The target is Fanconi anemia core complex-associated protein 24-like isoform X1, from Corticium candelabrum.

Target sequence: MSSARPACSQAVGTKLPAGCVFVNERIRQSEVVRKLQNGLNVSIQDSMGSIDFFTSNSTAVILLSESEVVDKQQYQSRLMKLAQKQNKYRGVALVEKTSLTEQYYGALQKFGVIDCNLVILPVSNATEAAQQLTAMVYQDEHPANNPYRRRHKARPLDSSLLETVQLLPGIGIVKAKALLNRFKSLKGICTASIEDMTRVIGQAGAEQVRAFVSQRMGRYATSAT

Starting minibinder sequence: MSKNKKKIEETFLRQIKEYNKEIEELKKEIKSGKKPSKEGEKELNQLRQDNFKVQEDYLFLLN

A model of the two together, with the target as the first chain:
Amino acid sequence: MSSARPACSQAVGTKLPAGCVFVNERIRQSEVVRKLQNGLNVSIQDSMGSIDFFTSNSTAVILLSESEVVDKQQYQSRLMKLAQKQNKYRGVALVEKTSLTEQYYGALQKFGVIDCNLVILPVSNATEAAQQLTAMVYQDEHPANNPYRRRHKARPLDSSLLETVQLLPGIGIVKAKALLNRFKSLKGICTASIEDMTRVIGQAGAEQVRAFVSQRMGRYATSAT
Amino acid sequence: MSKNKKKIEETFLRQIKEYNKEIEELKKEIKSGKKPSKEGEKELNQLRQDNFKVQEDYLFLLN
Repeated sequence: MSSARPACSQAVGTKLPAGCVFVNERIRQSEVVRKLQNGLNVSIQDSMGSIDFFTSNSTAVILLSESEVVDKQQYQSRLMKLAQKQNKYRGVALVEKTSLTEQYYGALQKFGVIDCNLVILPVSNATEAAQQLTAMVYQDEHPANNPYRRRHKARPLDSSLLETVQLLPGIGIVKAKALLNRFKSLKGICTASIEDMTRVIGQAGAEQVRAFVSQRMGRYATSAT
Repeated sequence: MSKNKKKIEETFLRQIKEYNKEIEELKKEIKSGKKPSKEGEKELNQLRQDNFKVQEDYLFLLN
């Protein structure tokens, strides 16, 4: 039984029910939506604007079709519209990556990630799009998702995090592992108190990382004034 | 400072490409029968969740 989901005595108007995905009426007849019904409760909504799906209260998704991917003006327009919603949502674009669109995918991904600050995920067809959306719904339904419950091989996420933390100034592999063991995530490291960080990597290291993070994260700067 | 930002961006884009490659390899294993379909789909869903999470973490850091 899912006891990790907080019981909400107050109905929050923007909170999606467990196992539910909101779908734009514009695409209700699509193959993706038919496949979503195999694993999710699909709720058709007529007030979603340019967003194709909501997988949670905080995640907005568009699906870029082959015809949109091959047309730079069209995919850039859609990605920029999604980016405008990121004051309220994490924006995710599912992008059809096929033999027709493969040559355009790199430029699209660079624009979406670097210029629009979006998550860009490839899907080869409607089945994969439905699988990806379903995985995102279940991720939000179980926010403490058990990524640590088993290890049958080194997972790319753990390796990627370790590599990224080593890009912080003064941080080698030993300190990076220590930081991740203590703070669990990049967000945790970036928001850790100077005292807690000093206990892990020493005062000089903590000050160096804090200075870098404060400068890098202007919007999220440690400006608890 | 922009040198560190460029290094982070380059690392991020390479890691995303590697995640996509690993997803494609797993899809081939499932299709070829090397891995049971039910177990393979579960692993594929987890890998897709990991891909989503790593991109969220990078975007949080870069912004």

All structures and binding outcomes described here were computed, and none has been measured.

The first candidate carried Q46->E and N51->K in the binder's second helix, where Q46 grazed the target's R149 and N51 its L121. As a result, predicted affinity was lost, and the starting design remained the template. No reliable binding mode emerged, so the contacts offered no explanation.

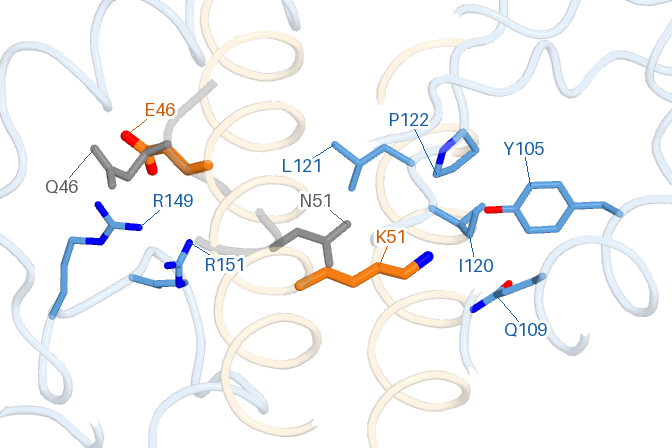
Q46->E and N51->K near target L121 and R149, with old side chains gray, new ones orange and target residues blue. In every panel, a dashed line is a polar contact in that particular model; the text follows the consensus of the predictions, so the two can differ.

The next candidate paired E9->I, in the first helix, with L59->Y, in the second. E9 lay against target I114, and L59 against target N117, L118 and V119. This variant was a weaker predicted binder than the template and could not be placed with confidence. Tyrosine may have been too bulky for the leucine's site, although neither mutation was tested alone.

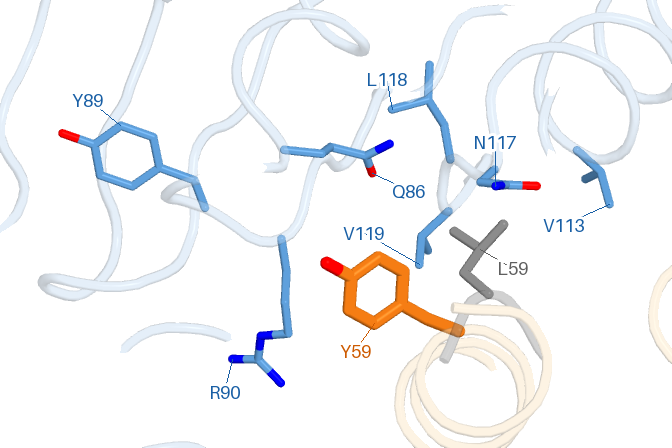
L59->Y beside target R90, N117, L118 and V119.

Q49->M and F52->Y altered neighboring turns of the second helix. Q49 only brushed target N145, while F52 rested on the target's strand residues V92 and V119. The binder with both mutations was predicted to outbind the template by a wide margin, and replaced it. M49 reached target A135 and Q139. Y52 kept both valines, added target L121 and M136, and hydrogen-bonded to target R90. Together they probably covered this largely nonpolar patch more fully.

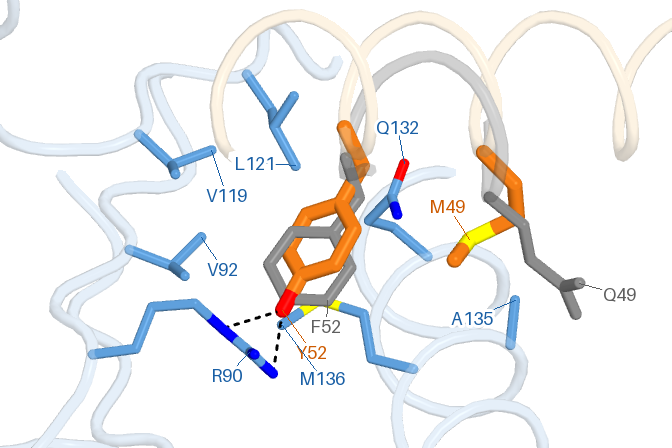
F52->Y and Q49->M among target R90, V92, V119, L121, A135 and M136.

L13->I changed a first-helix leucine that leaned on target K110 and I114. With this mutation, much of the computed affinity was lost. The binder moved, and I13 found no lasting contact. The two side chains are isomers, so the site appeared to need leucine's shape as well as its hydrophobicity.

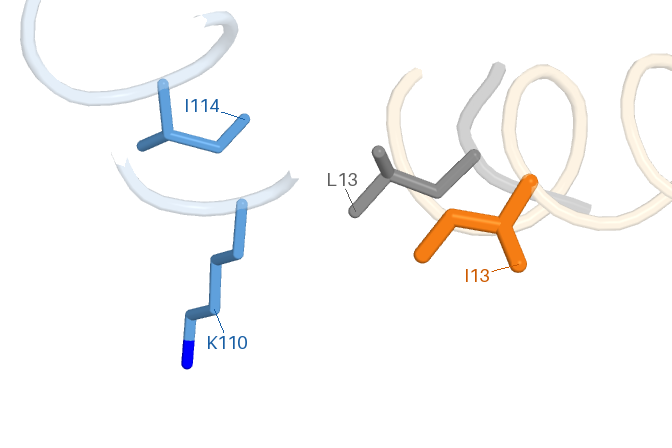
L13->I opposite target K110 and I114.

K53->I and D57->W replaced two charged residues in the second helix. K53 touched target Y148, and D57 skimmed target Y148 and L186. This candidate was a far weaker binder in the model. I53 met target Q139 and P147, and W57 lay against target L186 and K187. Those contacts did not explain the loss, though the site may have preferred polar side chains.

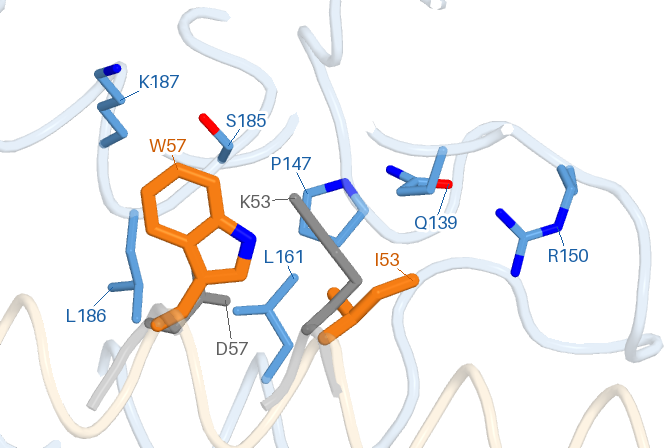
K53->I and D57->W near target Q139, P147, L186 and K187.

Q55->Y enlarged a second-helix residue that touched target V119 and hydrogen-bonded to the backbone of target I120. The resulting binder was predicted to underperform the template. Y55 kept the bond and added contacts with target V113, I120 and L121, but the binder shifted and its L59 left target L118 and V119. The ring apparently made room at a neighbor's expense.

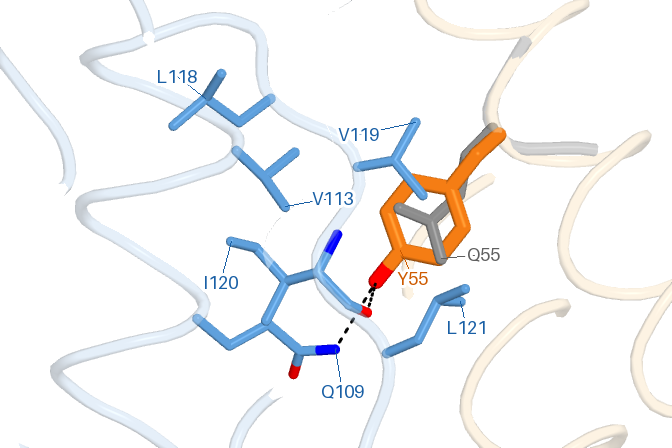
Q55->Y against target V113, V119, I120 and L121.

K5->R and F60->M lay near opposite ends of the binder. K5 had no consistent partner, while F60 touched target K187 and C190. Modelled affinity was essentially neither gained nor lost, and the template was kept. R5 stayed free, and M60 retained both contacts and added target L186, although binder L59 lost some packing. A flexible hydrophobic chain seemed able to stand in for the ring.

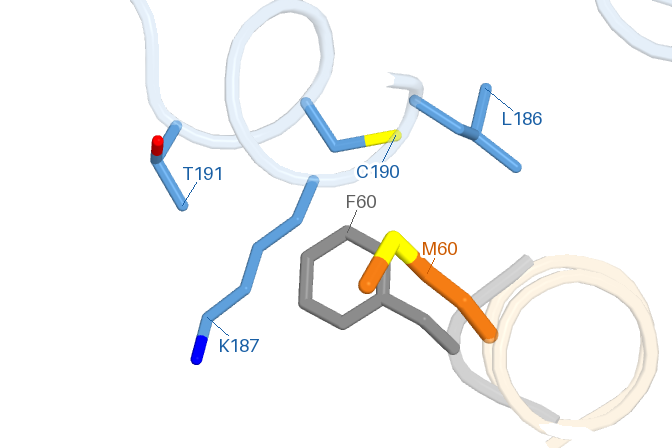
F60->M beside target L186, K187 and C190.

Y52->N and L59->F changed two residues facing the target's strands. Y52 hydrogen-bonded to target R90 and covered V92, V119, L121 and M136, while L59 sat on target N117 through V119. The variant was expected to bind more weakly than the template. The binder settled differently, with N52 bonded to the target's I120 backbone and F59 taking over target L121 and M136. Binder E9, F12 and L13 lost their contacts with target V113 and I114, suggesting that the rearrangement cost the first helix its seat.

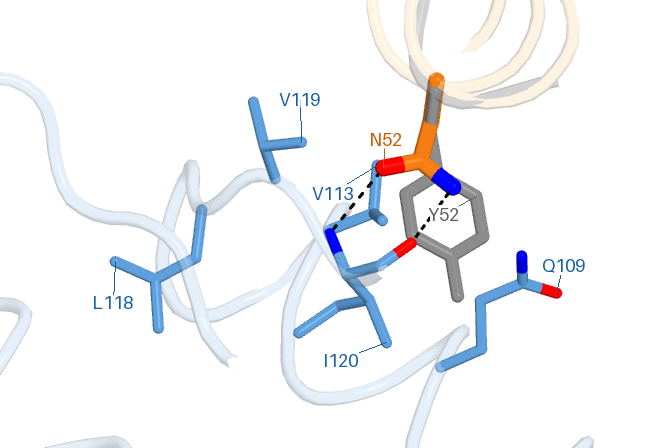
Y52->N near target V113, V119 and I120, with the old binder laid onto the new pose.

N4->F and I16->Y put aromatic rings into the first helix. N4 had no stable contact, and I16 lightly touched target Q109 and V113. In the prediction, this binder fell short of the template. F4 lodged among target L167, L168, F212 and M217, and Y16 hydrogen-bonded to target Y105 and the I120 backbone. However, the binder was displaced, and its I8, T11 and Q15 each lost a contact, which may have outweighed the additions.

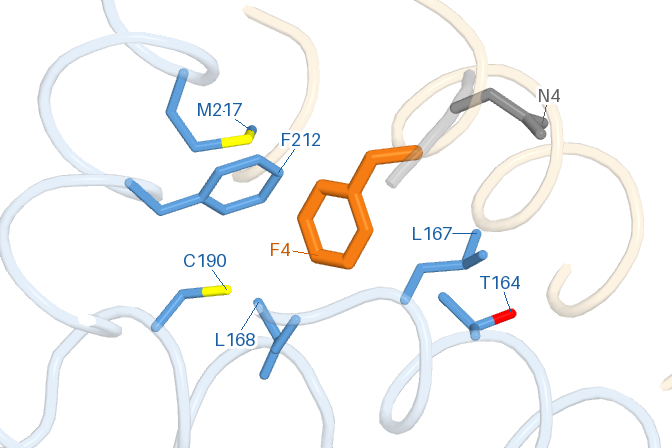
N4->F among target L167, L168, F212 and M217, with the old binder laid onto the new pose.

E9->R and Y52->K introduced positive charges. E9 rested against target I114, and Y52 spanned the patch from target R90 to M136. Predicted affinity fell sharply as a result. R9 hardly reached I114, while K52 kept L121 and M136 but lost both valines and the bond to R90. Lysine was probably a poor substitute for a ring on a nonpolar surface beside an arginine, though R9 may have contributed.

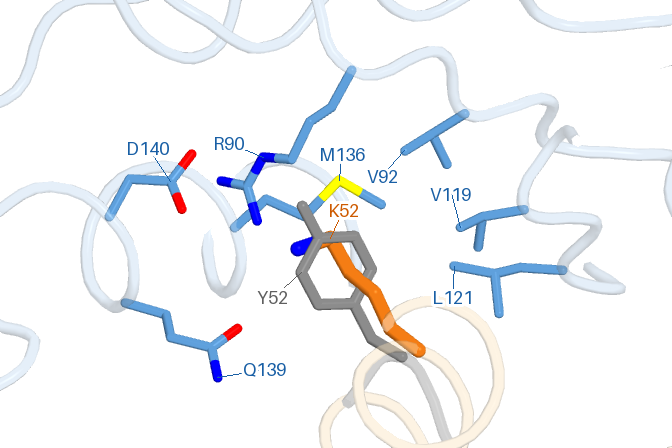
Y52->K amid target R90, V92, V119, L121 and M136.

T11->I removed a hydroxyl from a first-helix position touching target E163 and L167. This variant was a much stronger predicted binder and became the template. I11 lay along target S160 and E163. Binder N4 gained a hydrogen bond to the target's L167 backbone and binder I8 reached target T164, although binder Q15 lost hydrogen bonds. The larger, nonpolar side chain plausibly seated the two helices better against each other.

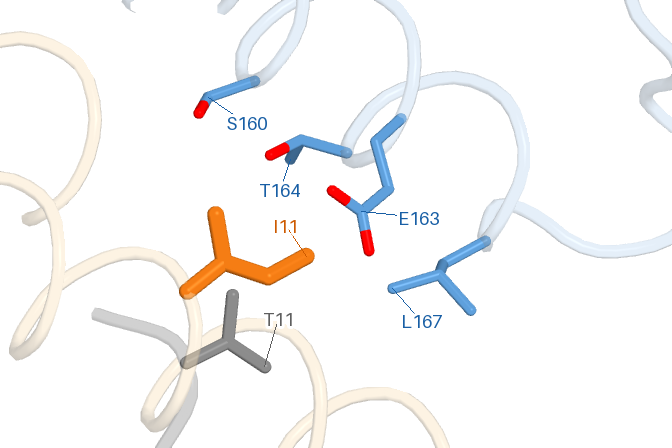
T11->I alongside target S160, E163, T164 and L167.

K5->E and I23->E added acids to the first helix. K5 now touched target F212, while I23 had no regular partner. The candidate roughly matched the template in computed binding and was not carried forward. E5 made no lasting contact, and E23 lay near the like-charged target E128. Both positions seemed peripheral, although new packing by the binder's second helix may have offset a penalty.

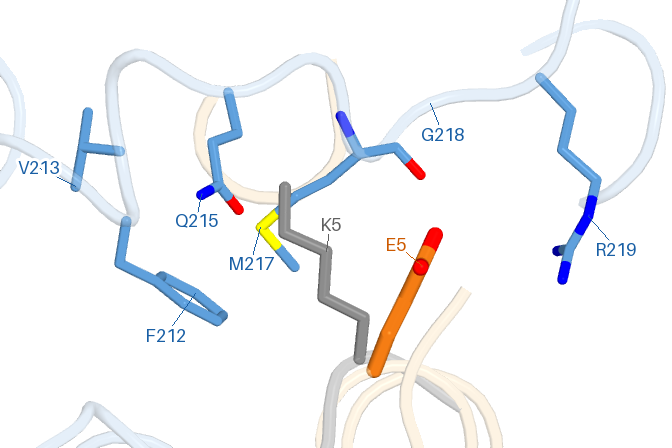
K5->E near target F212 and R219.

Q15->N and N45->M changed a residue in each helix. Q15 touched target L157 and S160, and N45 made glancing contact with target Q131 and A135. Predicted affinity was gained, and this candidate became the template. N15 hydrogen-bonded to S160, and M45 packed against Q131 and A135. Binder E18 also formed a salt bridge with target R150, and binder Y19 bonded to the target's P147 backbone. Either mutation could have been responsible, through a better-placed amide or fuller packing.

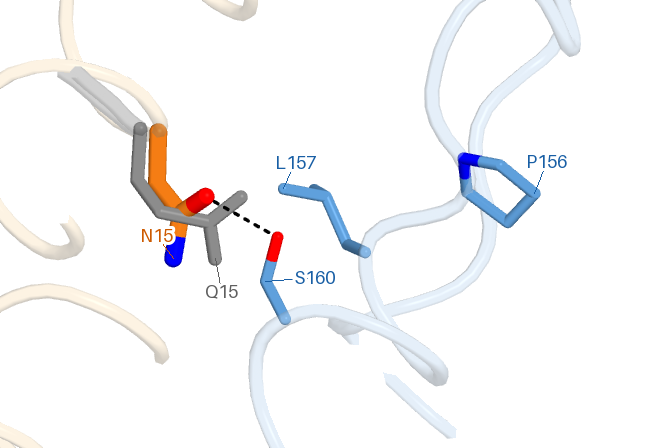
Q15->N beside target P156, L157 and S160.

Y58->F deleted the hydroxyl of a second-helix tyrosine that touched target Y148, T164 and L186 and hydrogen-bonded to T164. The variant was modelled as a weaker binder than the template. F58 still met T164 and L186, but the bond and the Y148 contact disappeared. The hydroxyl evidently helped to anchor the ring.

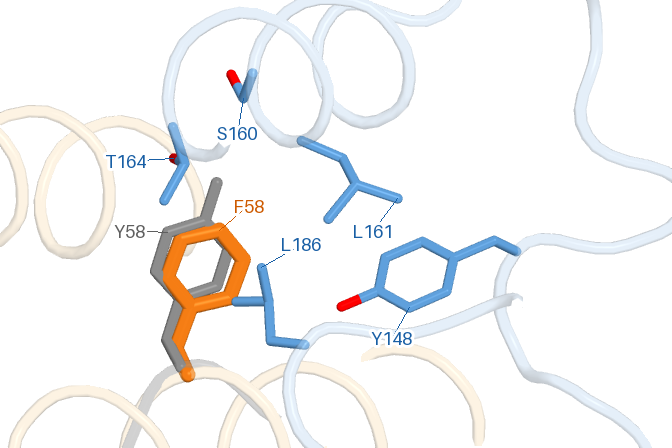
Y58->F among target Y148, T164 and L186.

L13->E and V54->K placed charges at nonpolar positions. L13 contacted target K110 and I114, and V54 contacted target P147 and Y148. This binder was expected to underperform the template. E13 kept only I114, while K54 traded its packing for a salt bridge with target D158. Binder E18 and Y19 also let go of target R150. The new ion pair probably could not repay these losses.

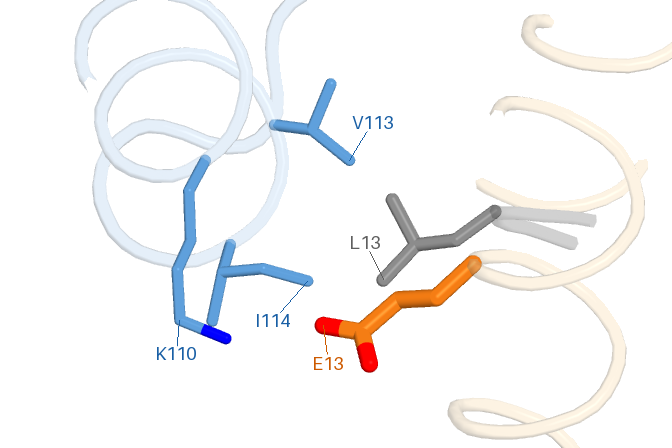
L13->E facing target K110, V113 and I114.

L13->Q was combined with N63->S. L13 lay on target K110 and I114, and the C-terminal N63 hydrogen-bonded to target N117. As a result of these mutations, computed affinity declined. Q13 bonded to target Q109 in place of the leucine's packing, and S63 only grazed target N117 and R216. Leucine again appeared the better fit, though the shorter serine may have shared the cost.

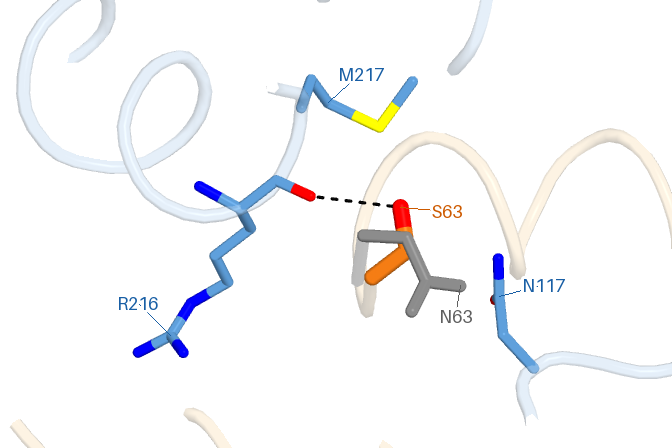
N63->S near target N117 and R216.

E56->L replaced a second-helix glutamate lying against target R90. The variant was predicted to be about as effective a binder as the template, which was retained. L56 kept R90 and added target V119, while binder E18 and Y19 lost target R150. The acid had formed no salt bridge, so packing may have been its main role.

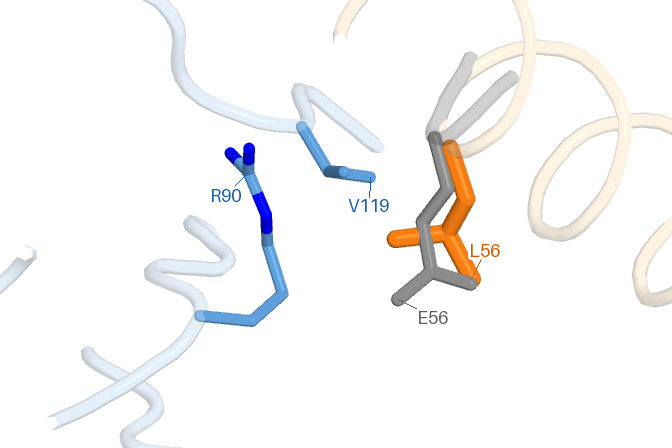
E56->L beside target R90 and V119.

The best design carried T11->I, Q15->N, N45->M, Q49->M and F52->Y. It had a confidently modelled interface and was predicted to bind far better than the starting design.

Final sequence: MSKNKKKIEEIFLRNIKEYNKEIEELKKEIKSGKKPSKEGEKELMQLRMDNYKVQEDYLFLLN

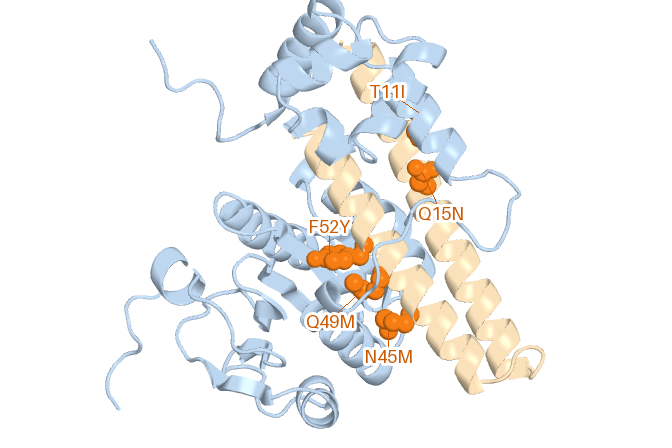
The final complex, with the target pale blue, the binder pale orange and side chains that differ from the start as orange spheres.

Against this target, the predictions favored close nonpolar packing supported by well-placed hydrogen bonds. On the binder's first helix, they favored isoleucine at 11 against target S160 and E163, and leucine at 13 against target K110 and I114. On the second, they favored glutamine at 55 for the target's I120 backbone and tyrosine at 58 for target T164. Leucine at 59 suited target N117 through V119, since both candidates with a ring there did worse. Tyrosine at 52 with methionine at 49 covered target V119, L121, A135 and M136, and asparagine at 15 with methionine at 45 also helped, each as a pair. Binder positions 5, 23, 56 and 60 appeared to tolerate the changes tried. The predictions argued against charges at nonpolar contacts such as 13, 52 and 54, against replacing K53 and D57 together with hydrophobic residues, and against large rings that gained local contacts while displacing the binder.